# Ranking nanobody variants against a stress-response A/B barrel protein

The target is a stress-response A/B barrel domain-containing protein from Streptophytina. The site spans a helical surface, a neighbouring strand and nearby loops, mixing hydrophobic side chains with polar and charged ones.

Target sequence, possibly one domain of the protein: MLPALARPETIKHVVLLKFKDELTAEKIQQLIDDYAALPAKIDVMKGFEWGTDVSTENLHQGYTHAFISTFDSKEGRDAYVVHEVHQEYAGVLIANIEKICVFDYSPTVVPIPVKSS

Starting binder, a nanobody (VHH): EVQLVESGGGVVQPGGSLRLSCAASGFTRPFLMMYWYRQAAGIERELIARIIGKSNAYYVDSVKGRFTISRDNSENTMYLQMNSLRAEDTGLYYCAKSPYLSDDPKYIIWGQGTLVTVSS

A model of the two together, with the target as the first chain:
């Protein structure tokens, strides 16, 4: 149905980060697994994905990991920010990173022509 | 009720040093973001240093290399070490903190400010 096209309020919450050099791979994976567990505990998180940098331009600025959370509204993103589970996790995450960049946007959908089969 | 109290301001000659402190009371959770702002006469308050968590520090160019933001292990006191002070560093220095990973002004808790005067 067309309701998805009538929702300009959707928020993509983008987190780029670099973990501290002294962390083990096991600790890093634990932090990632805990982040990925948040959607099951926080109702306003409607989507979540993550990955590591695979760019070839050497423009990553030192960031190594990307995490993208999806919310249905600015109000949902605001509820996430102050949610007790998020606040507790954020405290742990921030203690273990070297740097972070956060960028939130509401997507503008650009039609891409569908090729006929 | 959360309260922030700055101390350590005063009068110092150019080239001198001061150490500002910001103590917090009444809080129920650790602060994730901590800031120092300053306000010179006749201009708006400006961010000069920020620390996220325990070690992620940011400084504006005008103070980089001269000022150091830090915090103690108890997370209830933040510091600003100011070295090589200049006349243009004169102003009212504000401590600010937030328990959330957000720069939304409504979550920022402000102190009352401590005066720093750099004059010969």
């Amino acid at each position: 149905m067309l309701p998805a096209l009538a929702r300009p309020e959707t928020i993509k919450h983008v987190v780029l980060l670099k973990f501290k050099d002294e962390l083990t791979a096991e600790k890093i994976q634990q932090l990632i697994d805990d982040y990925a567990a948040l959607p099951a505990k926080i109702d306003v998180m409607k989507g979540f994905e993550w990955g590591t940098d695979v760019s070839t331009e050497n423009l990553h600025q030192g960031y190594t990991h990307a995490f993208i959370s999806t919310f249905d509204s600015k109000e949902g993103r605001d509820a996430y920010v102050v949610h007790e589970v998020h606040q507790e996790y954020a405290g742990v995450l921030i203690a273990n990173i070297e740097k972070i960049c956060v960028f939130d946007y509401s997507p503008t959908v650009v039609p891409i022509p569908v090729k006929s089969s | 009720e959360v309260q922030l109290v700055e101390s350590g301001g005063g009068v110092v000659q150019p080239g001198g040093s001061l150490r500002l402190s910001c103590a917090a009371s009444g809080f129920t959770r650790p602060f994730l973001m901590m800031y120092w702002y300053r306000q010179a006469a006749g201009i708006e308050r400006e961010l000069i240093a920020r620390i996220i968590g325990k070690s992620n520090a940011y400084y504006v160019d005008s103070v980089k290399g001269r000022f150091t933001i830090s915090r103690d292990n108890s997370e209830n006191t933040m510091y600003l070490q100011m070295n090589s002070l200049r006349a243009e560093d004169t102003g009212l220095y504000y401590c600010a903190k937030s328990p959330y990973l957000s720069d939304d002004p409504k979550y920022i808790i402000w102190g009352q400010g401590t005066l720093v005067t750099v004059s010969s």

Numbering runs sequentially along each chain, without an antibody scheme. Every structure and binding outcome here is computed rather than measured.

The starting nanobody uses all three binding loops, CDR1 to CDR3. Each trial makes one replacement in the reference, the best design so far, and is compared with it.

## Trial 1: Pro99Thr

Pro99Thr, in CDR3, leaves predicted binding essentially unchanged. Proline and threonine both hydrogen-bond to the target's Gln87 through their backbone, which may explain why the swap matters little. The starting design remains the reference.

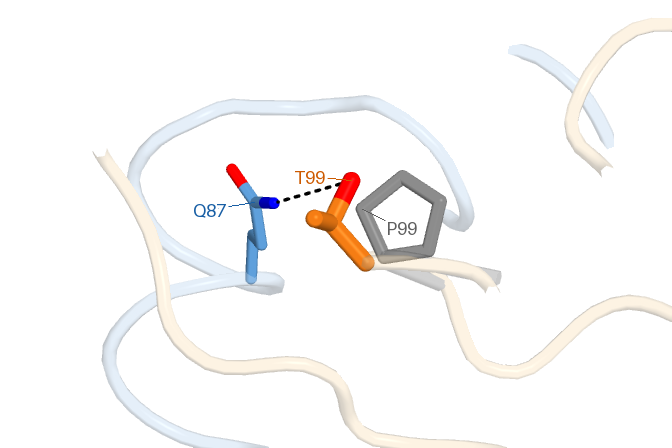
Pro99Thr beside the target's Gln87, with the old side chain gray, the new one orange and the target residue blue. Throughout, dashed lines are the polar contacts of just the one model drawn; only those that persist from model to model count as bonds in the text.

## Trial 2: Tyr107Arg

Predicted binding is greatly reduced by Tyr107Arg. This CDR3 tyrosine rests against the target's Val82, whereas the arginine variant has no reliable placement. A charged group is probably a poor substitute for a ring beside hydrophobic valine.

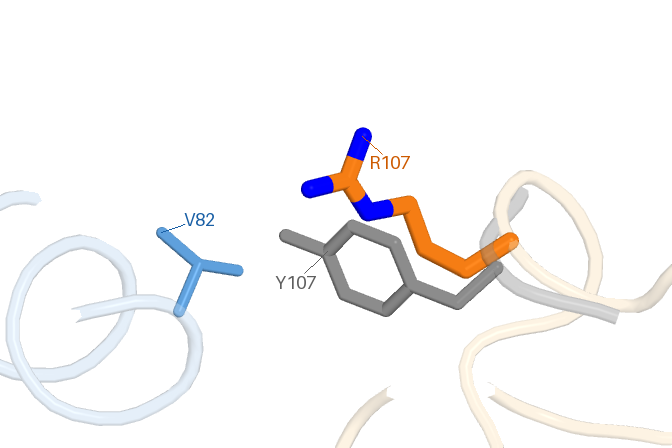
Tyr107Arg laid onto the reference pose, with the target's Val82.

## Trial 3: Leu101Ile

With Leu101Ile, also in CDR3, predicted binding is reduced. Leucine lies against the target's Ile94; with isoleucine, the pose becomes uncertain. The two are alike in size and hydrophobicity but branch at different carbons, suggesting that shape matters here.

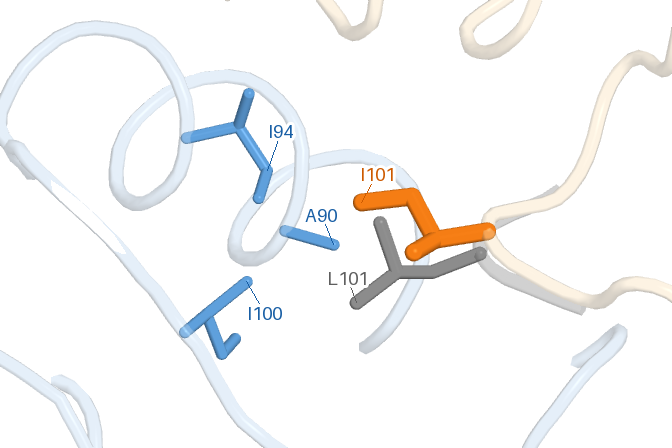
Leu101Ile with the target's Ala90, Ile94 and Ile100.

## Trial 4: Tyr100Val

Tyr100Val sharply reduces predicted binding. The CDR3 tyrosine sits against Val82 and Gln87 on the target's helical surface, and the variant yields no dependable complex. Valine may be too short to span that patch.

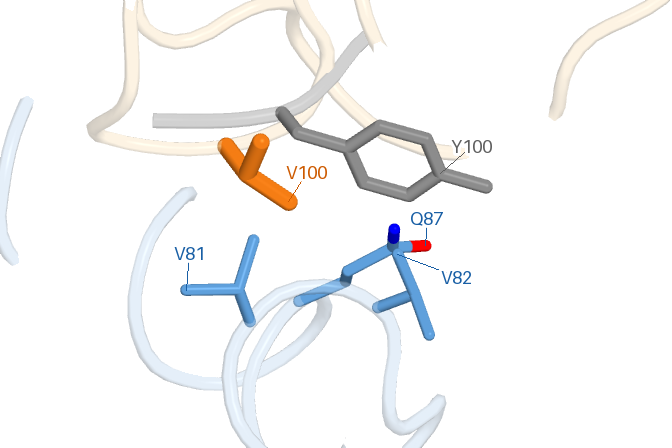
Tyr100Val with the target's Val81, Val82 and Gln87.

## Trial 5: Tyr107Ser

Tyr107Ser brings a large reduction in predicted binding. The ring that covers the target's Val82 is gone, and the binder's position is unclear. Small, polar serine probably offers too little surface to replace it.

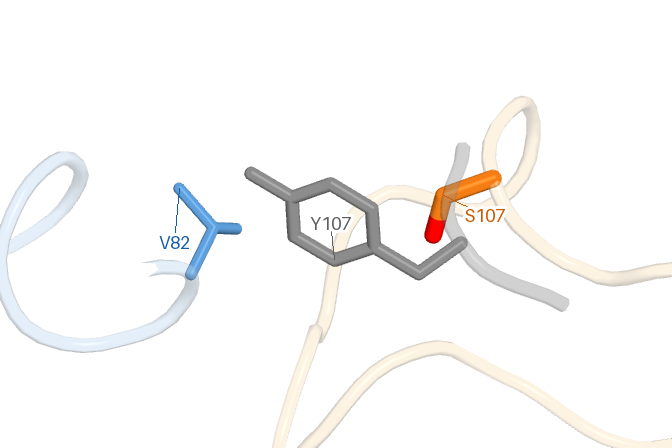
Tyr107Ser overlaid on the reference pose, beside the target's Val82.

## Trial 6: Tyr100Trp

Predicted binding is strongly reduced with Tyr100Trp. Tyrosine's contacts with the target's Val82 and Gln87 give way to an uncertain arrangement. An aromatic side chain alone seems insufficient: tryptophan's larger ring system may fit poorly, and it lacks tyrosine's hydroxyl.

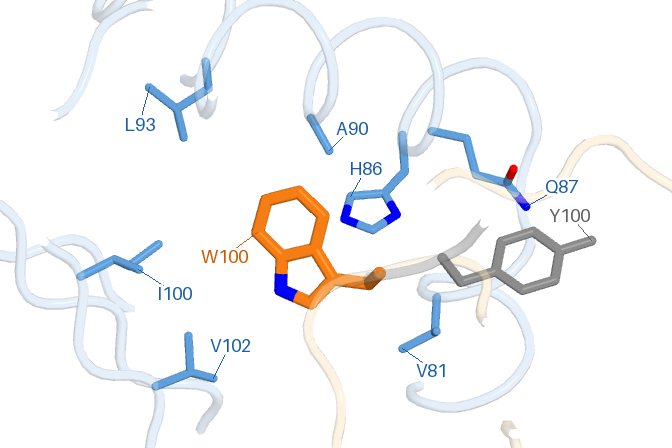
Tyr100Trp among target residues including Val81, His86, Gln87 and Ala90.

## Trial 7: Tyr100Thr

Tyr100Thr reduces predicted binding. No trustworthy pose emerges, and threonine probably cannot match tyrosine's reach across the target's Val82 and Gln87. The contacts do not explain why it costs less than similarly shaped valine.

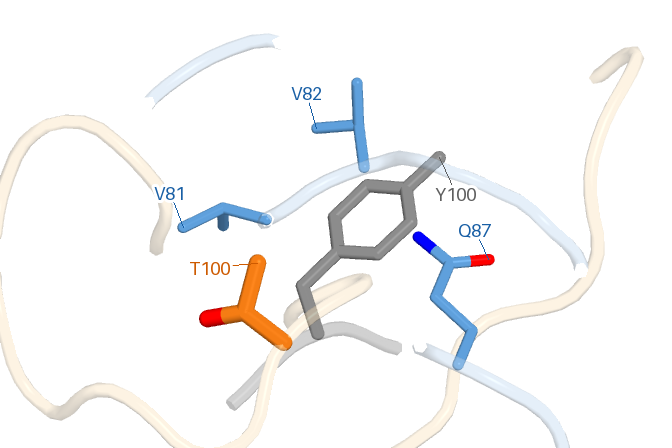
Tyr100Thr with the target's Val81, Val82 and Gln87.

## Trial 8: Asn56Tyr

After Asn56Tyr, in CDR2, predicted binding is about the same. Asparagine only grazes the target's Ile94, Ile97, Glu98 and Lys99, while tyrosine settles against Lys99 and Ile100 on the target's strand and hydrogen-bonds to the Ile100 backbone. Closer contact does not guarantee a better prediction, and the replacement is not kept.

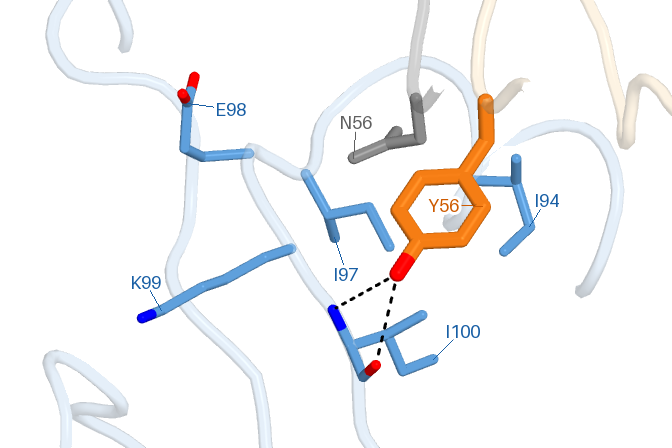
Asn56Tyr with the target's Ile94, Ile97, Glu98, Lys99 and Ile100.

## Trial 9: Tyr107Asp

Tyr107Asp greatly reduces predicted binding. Where tyrosine meets the target's Val82, aspartate gives no well-defined interface. It likely both removes packing surface and brings a charge that is costly to shield from water.

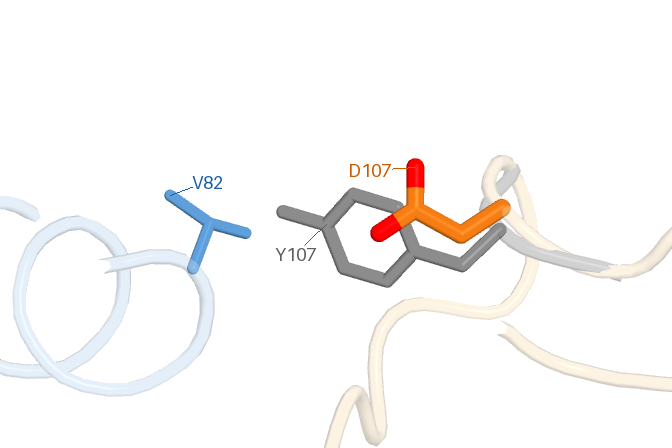
Tyr107Asp placed on the reference pose, next to the target's Val82.

## Trial 10: Leu101Asp

A large reduction in predicted binding follows Leu101Asp. Leucine's hydrophobic contact with the target's Ile94 is lost, with no reliable pose in its place. The penalty exceeds that of isoleucine, suggesting that a charge here is more disruptive than altered branching.

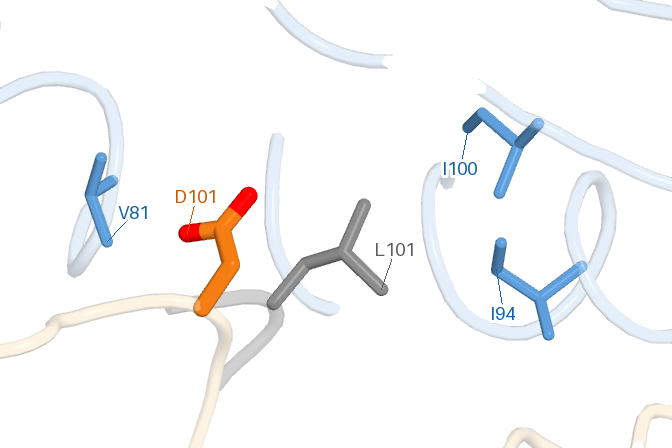
Leu101Asp laid onto the reference pose, with the target's Val81, Ile94 and Ile100.

## Trial 11: Arg29Asn

With Arg29Asn, in CDR1, predicted binding is sharply reduced. Arginine forms a salt bridge with the target's Glu84, while the asparagine variant cannot be placed with confidence. Lost charge, shorter reach or both could be responsible.

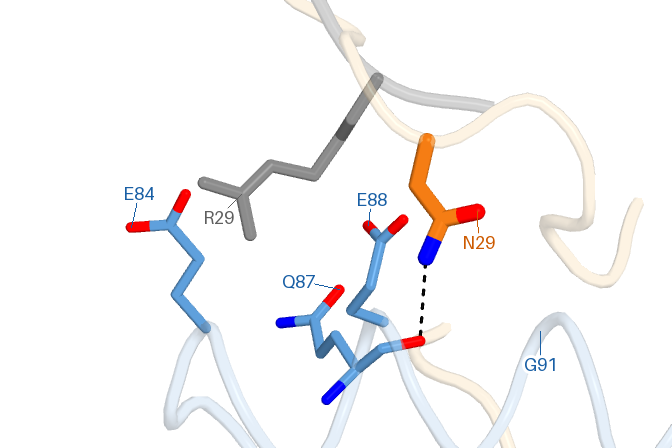
Arg29Asn with the target's Glu84, Gln87, Glu88 and Gly91.

## Trial 12: Tyr100Leu

Tyr100Leu leaves predicted binding much reduced. The variant has no dependable pose to replace tyrosine's fit against the target's Val82 and Gln87. Hydrophobic bulk apparently cannot stand in for a flat ring with a polar tip.

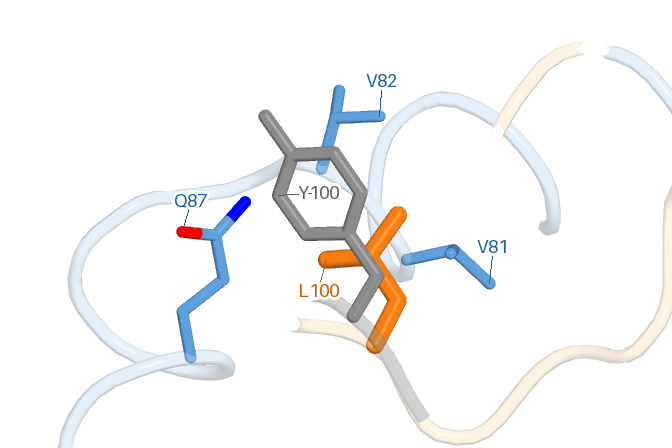
Tyr100Leu with the target's Val81, Val82 and Gln87.

## Trial 13: Tyr107Met

Predicted binding is heavily reduced by Tyr107Met. Methionine could in principle take over tyrosine's contact with the target's Val82, yet the complex becomes uncertain. Charged, small polar and flexible hydrophobic replacements all fare poorly, hinting that the ring itself matters.

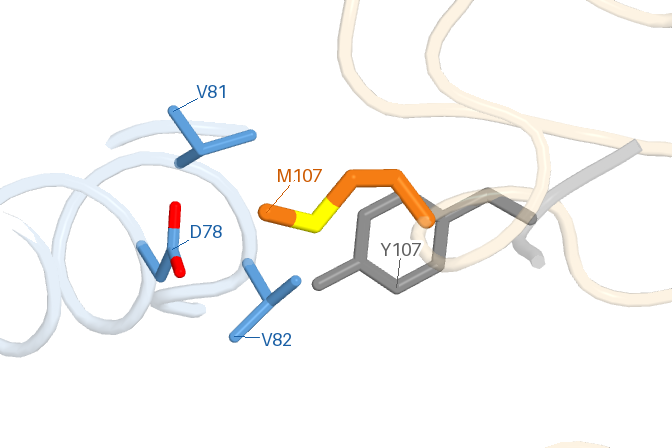
Tyr107Met with the target's Asp78, Val81 and Val82.

## Trial 14: Asn56Asp

Asn56Asp improves predicted binding, and this variant replaces the starting design as the reference. Asparagine brushes the target's Ile94, Ile97, Glu98 and Lys99; aspartate keeps only faint contact with the last two. Attraction to the positive Lys99 is plausible, but negative Glu98 is also close, and the contacts do not settle the cause.

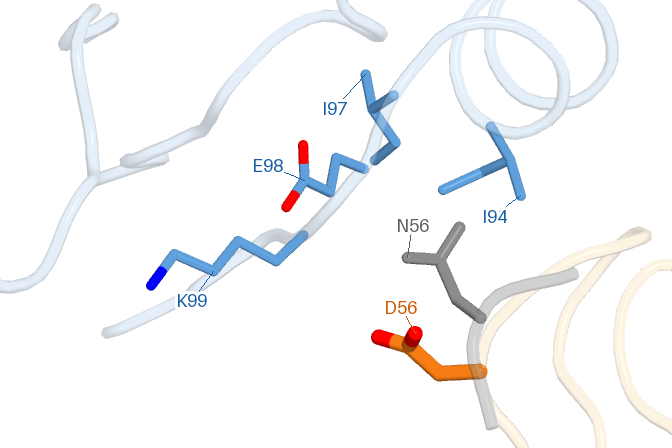
Asn56Asp with the target's Ile94, Ile97, Glu98 and Lys99.

## Trial 15: Lys54Asp

Adding Lys54Asp, in CDR2, improves predicted binding. The binder's lysine has no lasting partner on the target, whereas aspartate forms a salt bridge with Lys20 in a target loop. Reversing the charge may turn a repulsion into an attraction.

Nearby, the binder's Ile52 now meets the target's Ile100. The binder's Asp56 also leans against the target's Lys99 and hydrogen-bonds to the Ile100 backbone, so the benefit may be spread across CDR2. The new reference carries both aspartates.

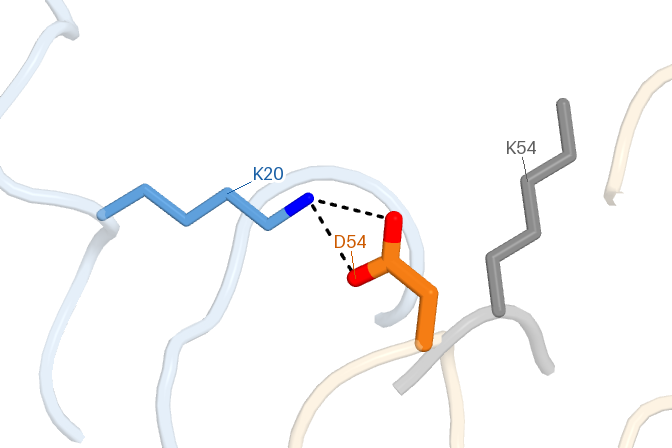
Lys54Asp with the target's Lys20.

## Trial 16: Arg29Lys

Predicted binding is improved by Arg29Lys, which is carried forward. In the current reference, arginine no longer shows its salt bridge to the target's Glu84 and only skims Gln87. Lysine makes closer contact with that glutamine. Together with the asparagine result, this suggests that a long, positive side chain suits the position, although the two replacements are made in different backgrounds.

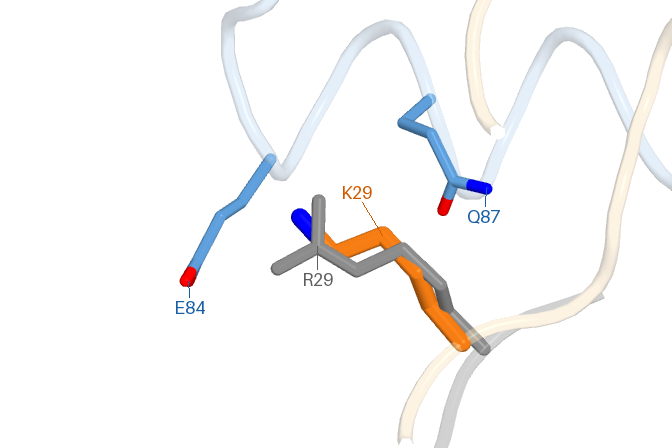
Arg29Lys with the target's Glu84 and Gln87.

## The design with Arg29Lys, Lys54Asp and Asn56Asp

The best design overall combines these three replacements and leaves CDR3 intact. Its predicted binding is greatly improved over the start, and its interface is modelled with confidence.

Final sequence: EVQLVESGGGVVQPGGSLRLSCAASGFTKPFLMMYWYRQAAGIERELIARIIGDSDAYYVDSVKGRFTISRDNSENTMYLQMNSLRAEDTGLYYCAKSPYLSDDPKYIIWGQGTLVTVSS

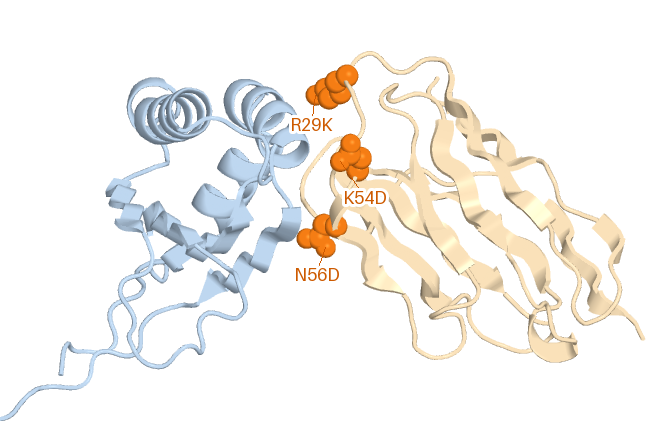
The whole final complex, with the target pale blue, the binder pale orange and the side chains from Arg29Lys, Lys54Asp and Asn56Asp as orange spheres.

## What this target wants from a binder

On the helical surface, the predictions favor closely fitted aromatic and hydrophobic side chains. The binder's Tyr100 covers the target's Val81, Val82 and Gln87, its Tyr107 meets Val82, and its Leu101 lies against Ala90 and Ile94. Every replacement tried at these positions reduces predicted binding, so avoid shrinking the tyrosines, charging positions 101 or 107, or assuming that a similar side chain will do. The binder's Leu32 and Ile52 also contact the target's Ile94, though neither is varied.

Around the target's Gln87, the binder's Pro30 and Pro99 supply backbone hydrogen bonds, and position 99 tolerates threonine. At binder position 29, the predictions favor lysine and disfavor short, neutral asparagine.

Toward the target's Lys20 and Lys99, they favor an acidic CDR2, with aspartate at positions 54 and 56. Lysine at 54 is best avoided, and the extra bulk of tyrosine at 56 brings no clear predicted gain.